The target, an inner membrane protein from Gammaproteobacteria (possibly one domain of it): MKLKNYVGDLNGGSLLIAETRIIASVQLEKLSEEQWKQRIVKDNILQKKSAQTSLRFANVIRKRLKAMGDIYTQALLDVSDRAYVQLLLAGFIVQSPIIADFMREWLAEAKRTYKPAISAHAWGDFIQDRSRVFPVLADYSEATQKKMGSNVIKALVDAGYLNSSRQRQLQVVYLLPEVIATLRQINKQELIAVMECTQ

The starting binder, a nanobody: QVQLVESGGGLVQAGGSLRLSCAASGSLYGIVVVGWYRQAPGKERELVAAIFRYSSRTYYADSVKGRFTISRDNAKNTVYLQMNSLKPEDTAVYYCAAGGSRRSLNYWGQGTQVTVSS

The site is largely helical. The target offers nonpolar surface at Ile22, Ile45 and Leu77, positive charge at Arg21 and Arg39, and negative charge at Glu29, Asp78, Asp81 and Glu178. All three nanobody loops, CDR1 to CDR3, reach it. Numbering is sequential along each chain and follows no antibody scheme.

Every structure and every effect of a swap described here comes from computational prediction, not measurement. Each step edits the incumbent, the best design so far, and is compared with it.

## Step 1: S55P/S104D

The binder's Ser55, in CDR2, rests against target Glu29, while Ser104, in CDR3, hydrogen-bonds to target Asp81. What do proline and aspartate do in their places?

Prediction: The pair is strongly disfavored by the calculation, which finds no reliable pose. Proline may distort CDR2, or aspartate may repel Asp81, but the two effects cannot be separated.

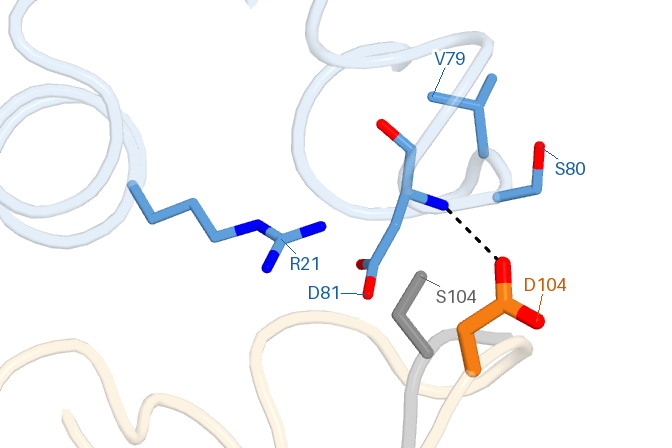
S104D near target Ser80 and Asp81, with the old side chain gray, the new one orange and the target's residues blue. Throughout, dashed lines are the polar contacts of just the one model drawn; the text goes by what most predictions agree on, which may be fewer bonds.

## Step 2: S101I

Ser101 in CDR3 touches the target's Leu77 and Asp78 and hydrogen-bonds to its Val79 backbone. How does isoleucine fare here?

Prediction: The variant is predicted to bind far worse, and its placement is uncertain. Isoleucine cannot make serine's side-chain hydrogen bond and is probably too bulky so near the target's backbone.

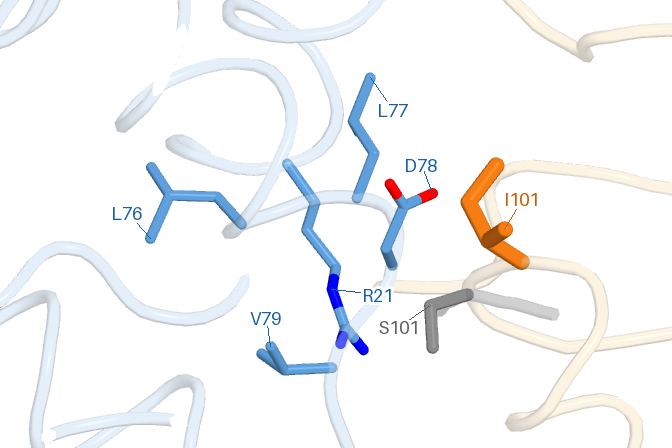
S101I beside target Leu77, Asp78 and Val79.

## Step 3: Y54D/R103W

In CDR2, Tyr54 lies against target Ile22 and Ile45, its backbone bonded to Arg39. In CDR3, Arg103 contacts target Asp78 and Val79 and forms a salt bridge with Glu178. What if they become aspartate and tryptophan?

Prediction: This design underperforms badly in silico, with no dependable pose. One swap puts a charge by nonpolar side chains and the other removes an ion pair, so either could be responsible.

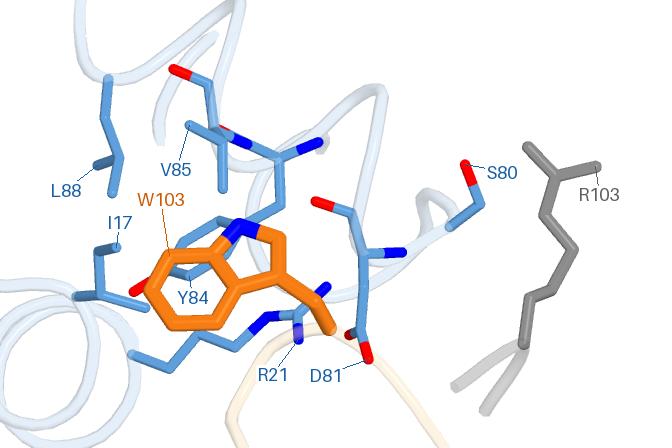
R103W laid onto the incumbent's pose, near target Arg21, Asp81 and Tyr84.

## Step 4: Y29L/S104T

Tyr29 in CDR1 spans target Ala18, Ile22, Leu46 and Gln47 and hydrogen-bonds to the Leu46 backbone. What happens when it becomes leucine and Ser104, the partner of target Asp81, becomes threonine?

Prediction: The combination is predicted to be highly deleterious. Leu29 reaches only Gln47. Thr104 still bonds to Asp81 and touches target Ser80, while binder Ser55 picks up target Ser25. The shrunken CDR1 footprint is a plausible cause, though neither swap is tried alone.

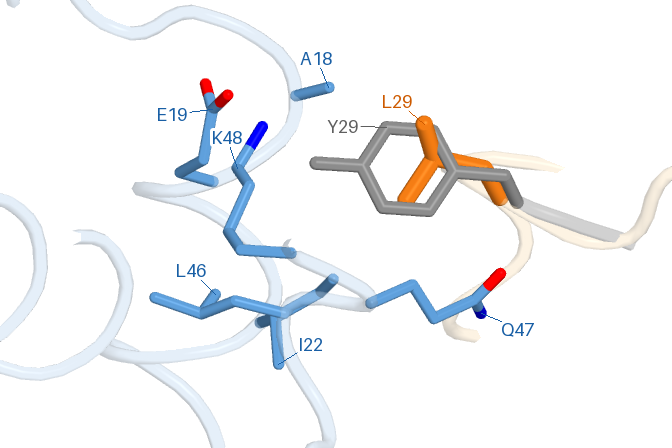
Y29L among target Ala18, Ile22, Leu46 and Gln47.

## Step 5: Y29D/R103F

Suppose binder Tyr29, on the target's Ala18 and Ile22 patch, becomes aspartate, and Arg103, paired with target Glu178, becomes phenylalanine. How does the interface respond?

Prediction: Binding is predicted to be much worse, and no clear arrangement emerges. Aspartate probably suits that nonpolar patch poorly, and phenylalanine cannot form a salt bridge. Either or both may matter.

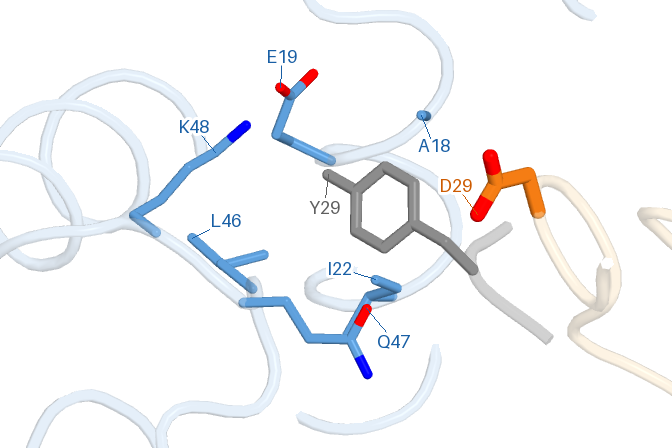
Y29D near target Ala18, Glu19 and Ile22.

## Step 6: R57F/S101E

Arg57 in CDR2 touches target Leu28 and hydrogen-bonds to Gln74, and binder Ser101 sits against target Leu77 and Asp78. What comes of phenylalanine and glutamate here?

Prediction: The calculation heavily disfavors them and cannot place the nanobody with confidence. Both swaps make the binder more negative near an acidic surface, and glutamate may also be too long.

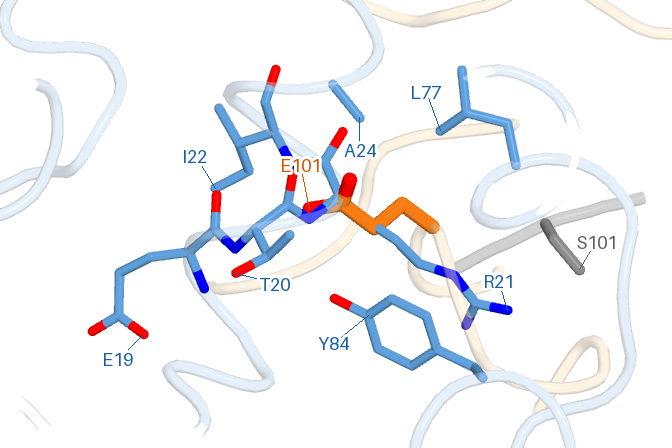
S101E overlaid on the incumbent's pose, with target Arg21, Ile22 and Leu77.

## Step 7: V32Y/S101R

Val32 in CDR1 meets target Arg21 and Ile22, while binder Ser101 bonds to the backbone of target Val79. What is the effect of tyrosine and arginine, respectively?

Prediction: The variant underperforms by a wide margin in silico. With no trustworthy pose to inspect, crowding by one or both larger side chains is only a guess.

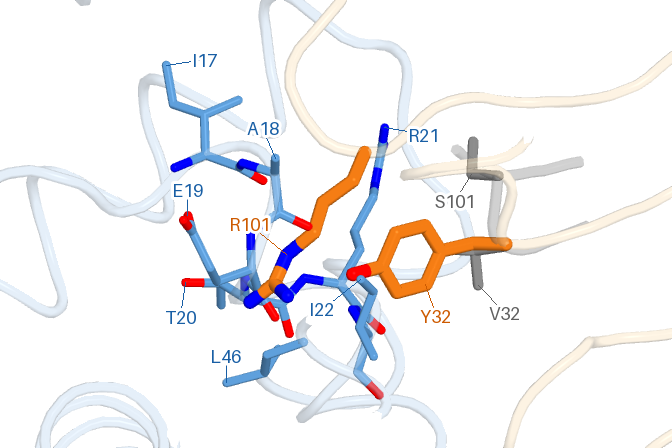
V32Y/S101R laid onto the incumbent's pose, around target Ala18, Arg21 and Ile22.

## Step 8: S55K

Binder Ser55 lies against the target's Glu29. How does a lysine do next to that acid?

Prediction: It is predicted to be severely deleterious, leaving the binding mode unresolved. Opposite charges help only if the geometry lets them meet. This result, like the proline in step 1, is consistent with a turn that needs a small, adaptable residue.

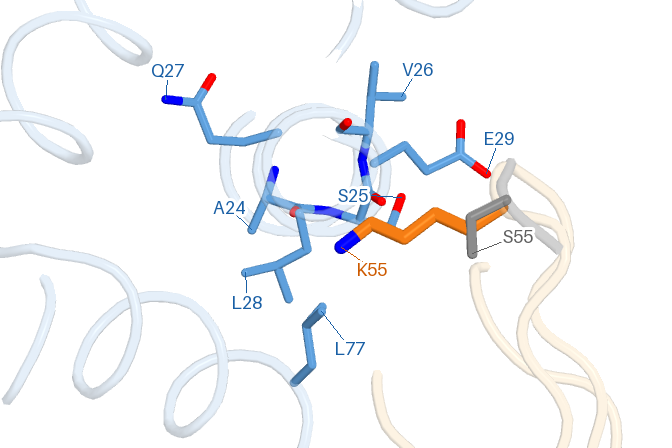
S55K on the incumbent's pose, beside target Ser25, Leu28 and Glu29.

## Step 9: S104A

Binder Ser104 hydrogen-bonds to both the backbone and side chain of target Asp81. What happens when alanine removes its hydroxyl?

Prediction: S104A outperforms the starting design in silico and becomes the incumbent. Ala104 nestles against target Ser80 and Asp81 without those bonds. Perhaps they did not repay the cost of stripping water from the hydroxyl, and a compact methyl group fits more easily.

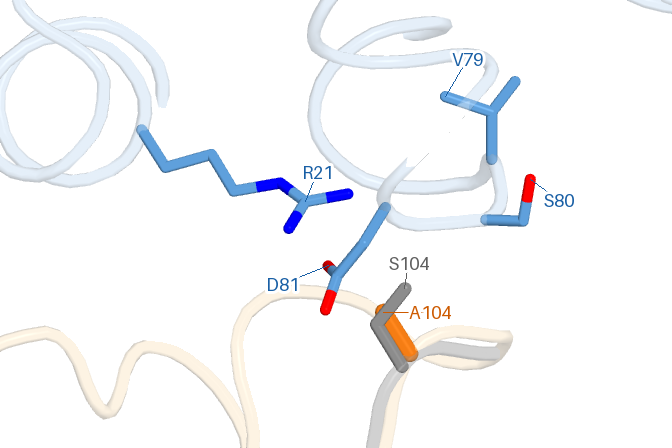
S104A next to target Ser80 and Asp81.

## Step 10: G100D

Gly100 in CDR3 uses its backbone to hydrogen-bond to target Arg21. What does an aspartate do so near that positive charge?

Prediction: The swap is sharply disfavored by the calculation, and no convincing pose remains. The loop may need a backbone shape that glycine adopts most easily, or there may be no room for a side chain.

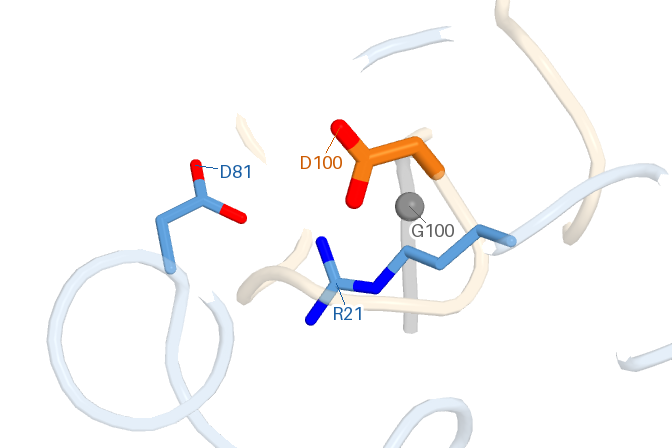
G100D overlaid on the incumbent's pose, with target Arg21 and Asp81.

## Step 11: G100P

And if binder Gly100, with its backbone bond to target Arg21, becomes proline?

Prediction: This variant is also predicted to bind far worse. Pro100 touches Arg21, but the hydrogen bond is gone. Binder Ser101, Ala104 and Asn106 lose their respective contacts with target Asp78, Ser80 and Asp81, suggesting that the rigid ring shifts much of CDR3.

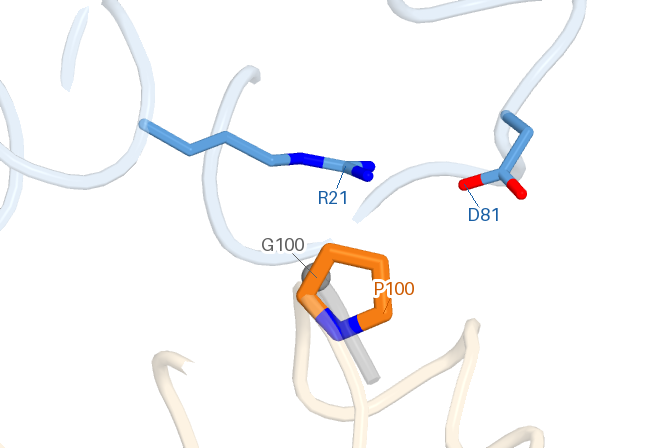
G100P with target Arg21 and Asp81.

## Step 12: N106D

In the incumbent, Asn106 of CDR3 hydrogen-bonds to target Asp81. How does the similarly shaped aspartate compare?

Prediction: It underperforms greatly in silico. Asp106 puts a negative charge close to Asp81, so repulsion likely replaces the bond that the amide could donate.

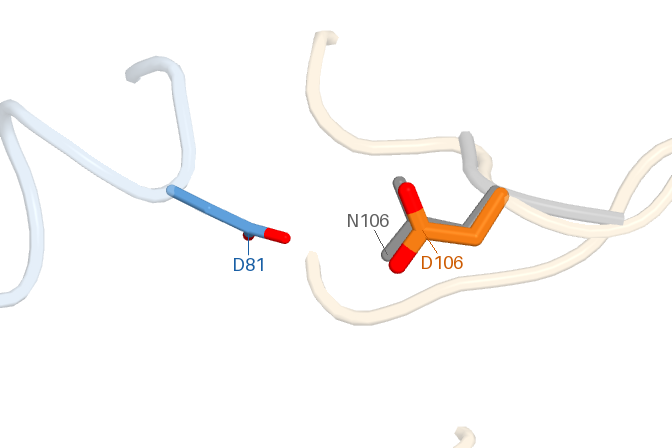
N106D beside target Asp81.

## Step 13: R57Y/S101Y

Binder Arg57 now only grazes target Leu28 and Gln74. Binder Ser101 touches target Leu77 and Asp78 and bonds to Arg21 and the Val79 backbone. What if both become tyrosine?

Prediction: The double swap is predicted to be very deleterious, and the complex has no well-defined pose. A ring at 101 could overfill a tight space, although R57Y may contribute.

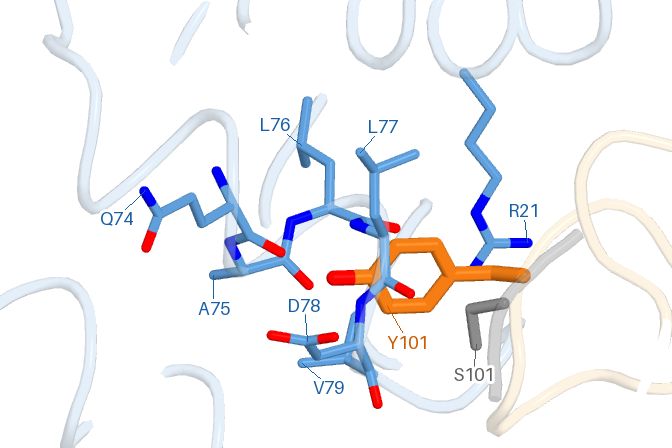
S101Y laid onto the incumbent's pose, near target Arg21, Leu77 and Asp78.

## Step 14: S101K

Binder Ser101 contacts both the basic Arg21 and the acidic Asp78 of the target. How does lysine fare on its own?

Prediction: The calculation strongly disfavors it and yields no reliable placement. Larger residues here have now accompanied steep losses whether nonpolar, aromatic, acidic or basic, which points to size more than charge.

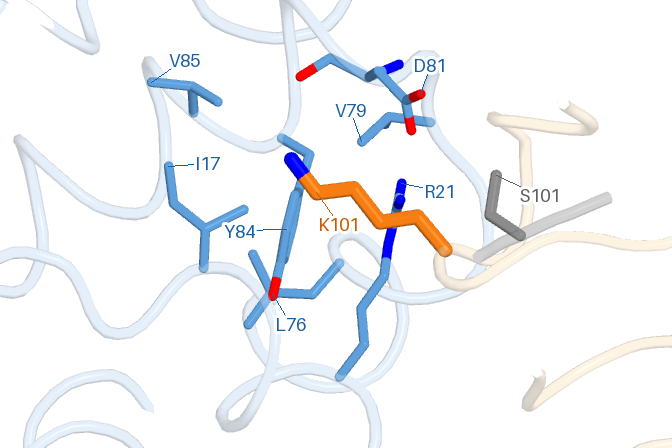
S101K on the incumbent's pose, with target Arg21, Val79 and Asp81.

## Step 15: Y54F/S101G

Binder Tyr54 leans on target Ile22 and Ile45, and binder Ser101 hydrogen-bonds to target Arg21 and Val79. What follows from trimming them to phenylalanine and glycine?

Prediction: The pair is favored by the calculation and joins S104A in the incumbent. Phe54 keeps both isoleucine contacts and the backbone bond to target Arg39, while Gly101 only brushes target Arg21 and Leu77. Binder Tyr29 loses its contact with Ile22 and its bond to target Leu46, and Ala104 leaves target Ser80. These contacts do not explain the gain. Glycine may relax the loop, but neither swap can be credited alone.

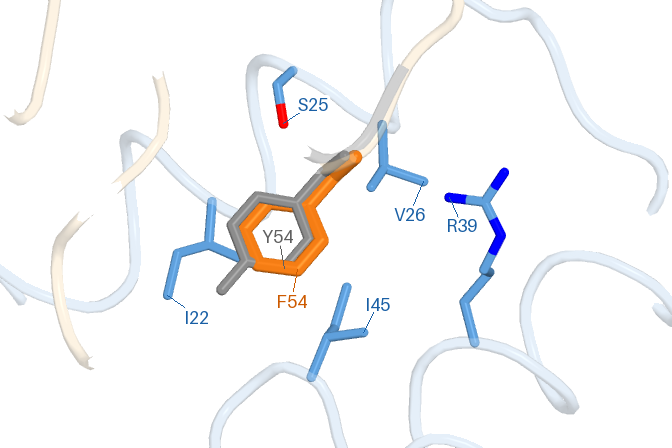
Y54F among target Ile22, Arg39 and Ile45.

## Step 16: Y29T/S56T

Binder Tyr29 now touches target Ala18 and hydrogen-bonds to Glu19, while the backbone of Ser56 in CDR2 bonds to target Glu29. What does threonine do at both positions?

Prediction: The design is predicted to bind worse. Thr56 keeps the backbone bond, but Thr29 makes no lasting contact. Binder Val32 loses target Ile22, though Arg57 gains target Ser25. The shorter reach at 29 seems the likelier cause.

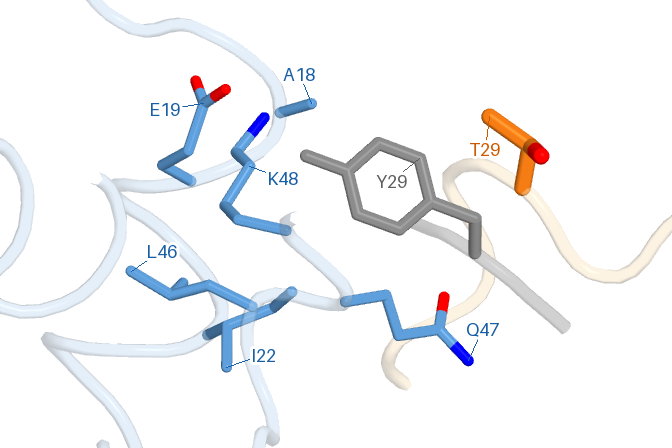
Y29T near target Ala18, Glu19 and Ile22.

## Step 17: F52W

Phe52 in CDR2 rests on target Leu77. What changes with tryptophan's larger ring?

Prediction: F52W is predicted to be beneficial and is kept. Trp52 covers target Ser25 as well as Leu77. Binder Arg57 gains contact with Leu77 and a salt bridge to target Asp78, and binder Arg103 pairs backbone to backbone with Asp78. The broader ring may fill spare space and help seat both loops.

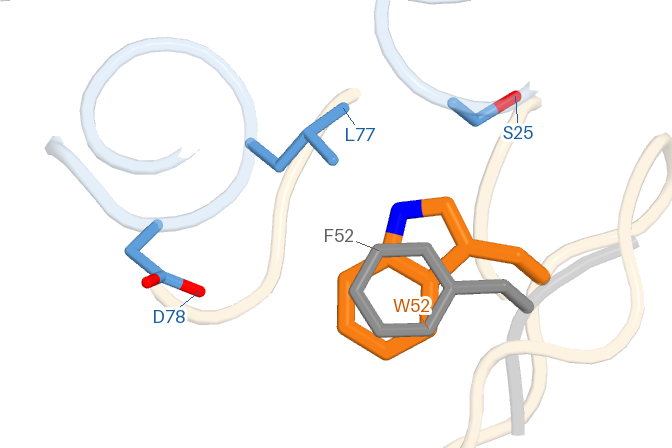
F52W with target Ser25, Leu77 and Asp78.

## What this target wants

The best design carries F52W/Y54F/S101G/S104A and is predicted to bind far better than the start, with a confidently modelled interface.

Its sequence: QVQLVESGGGLVQAGGSLRLSCAASGSLYGIVVVGWYRQAPGKERELVAAIWRFSSRTYYADSVKGRFTISRDNAKNTVYLQMNSLKPEDTAVYYCAAGGGRRALNYWGQGTQVTVSS

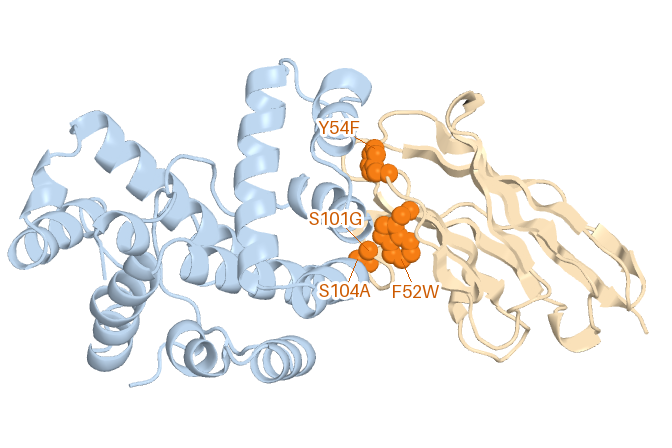
The final complex, with the target pale blue, the binder pale orange and the side chains that differ from the start as orange spheres.

The predictions favor aromatic rings on the target's nonpolar patches: binder Trp52 on Leu77 and neighboring Ser25, and Phe54 on Ile22 and Ile45. Binder Tyr29, over target Ala18, looks worth keeping, although its replacements all come paired with other swaps.

Toward the acidic side of the site, they favor positive charges and hydrogen-bond donors. Binder Arg57 and Arg102 pair with target Asp78, Arg103 with Glu178, Asn106 with Asp81, and Ser56 with Glu29. Every variant that adds an acidic residue is disfavored, with N106D the clearest case of likely repulsion.

Where the loops run close to the target, the predictions favor small binder residues: serine at 55, glycine at 100 with its backbone bond to target Arg21, glycine or serine at 101, and alanine at 104. They argue against bulk at 55, 100 and 101 and against proline at 100, and a nearby opposite charge is not reason enough to put a larger side chain there.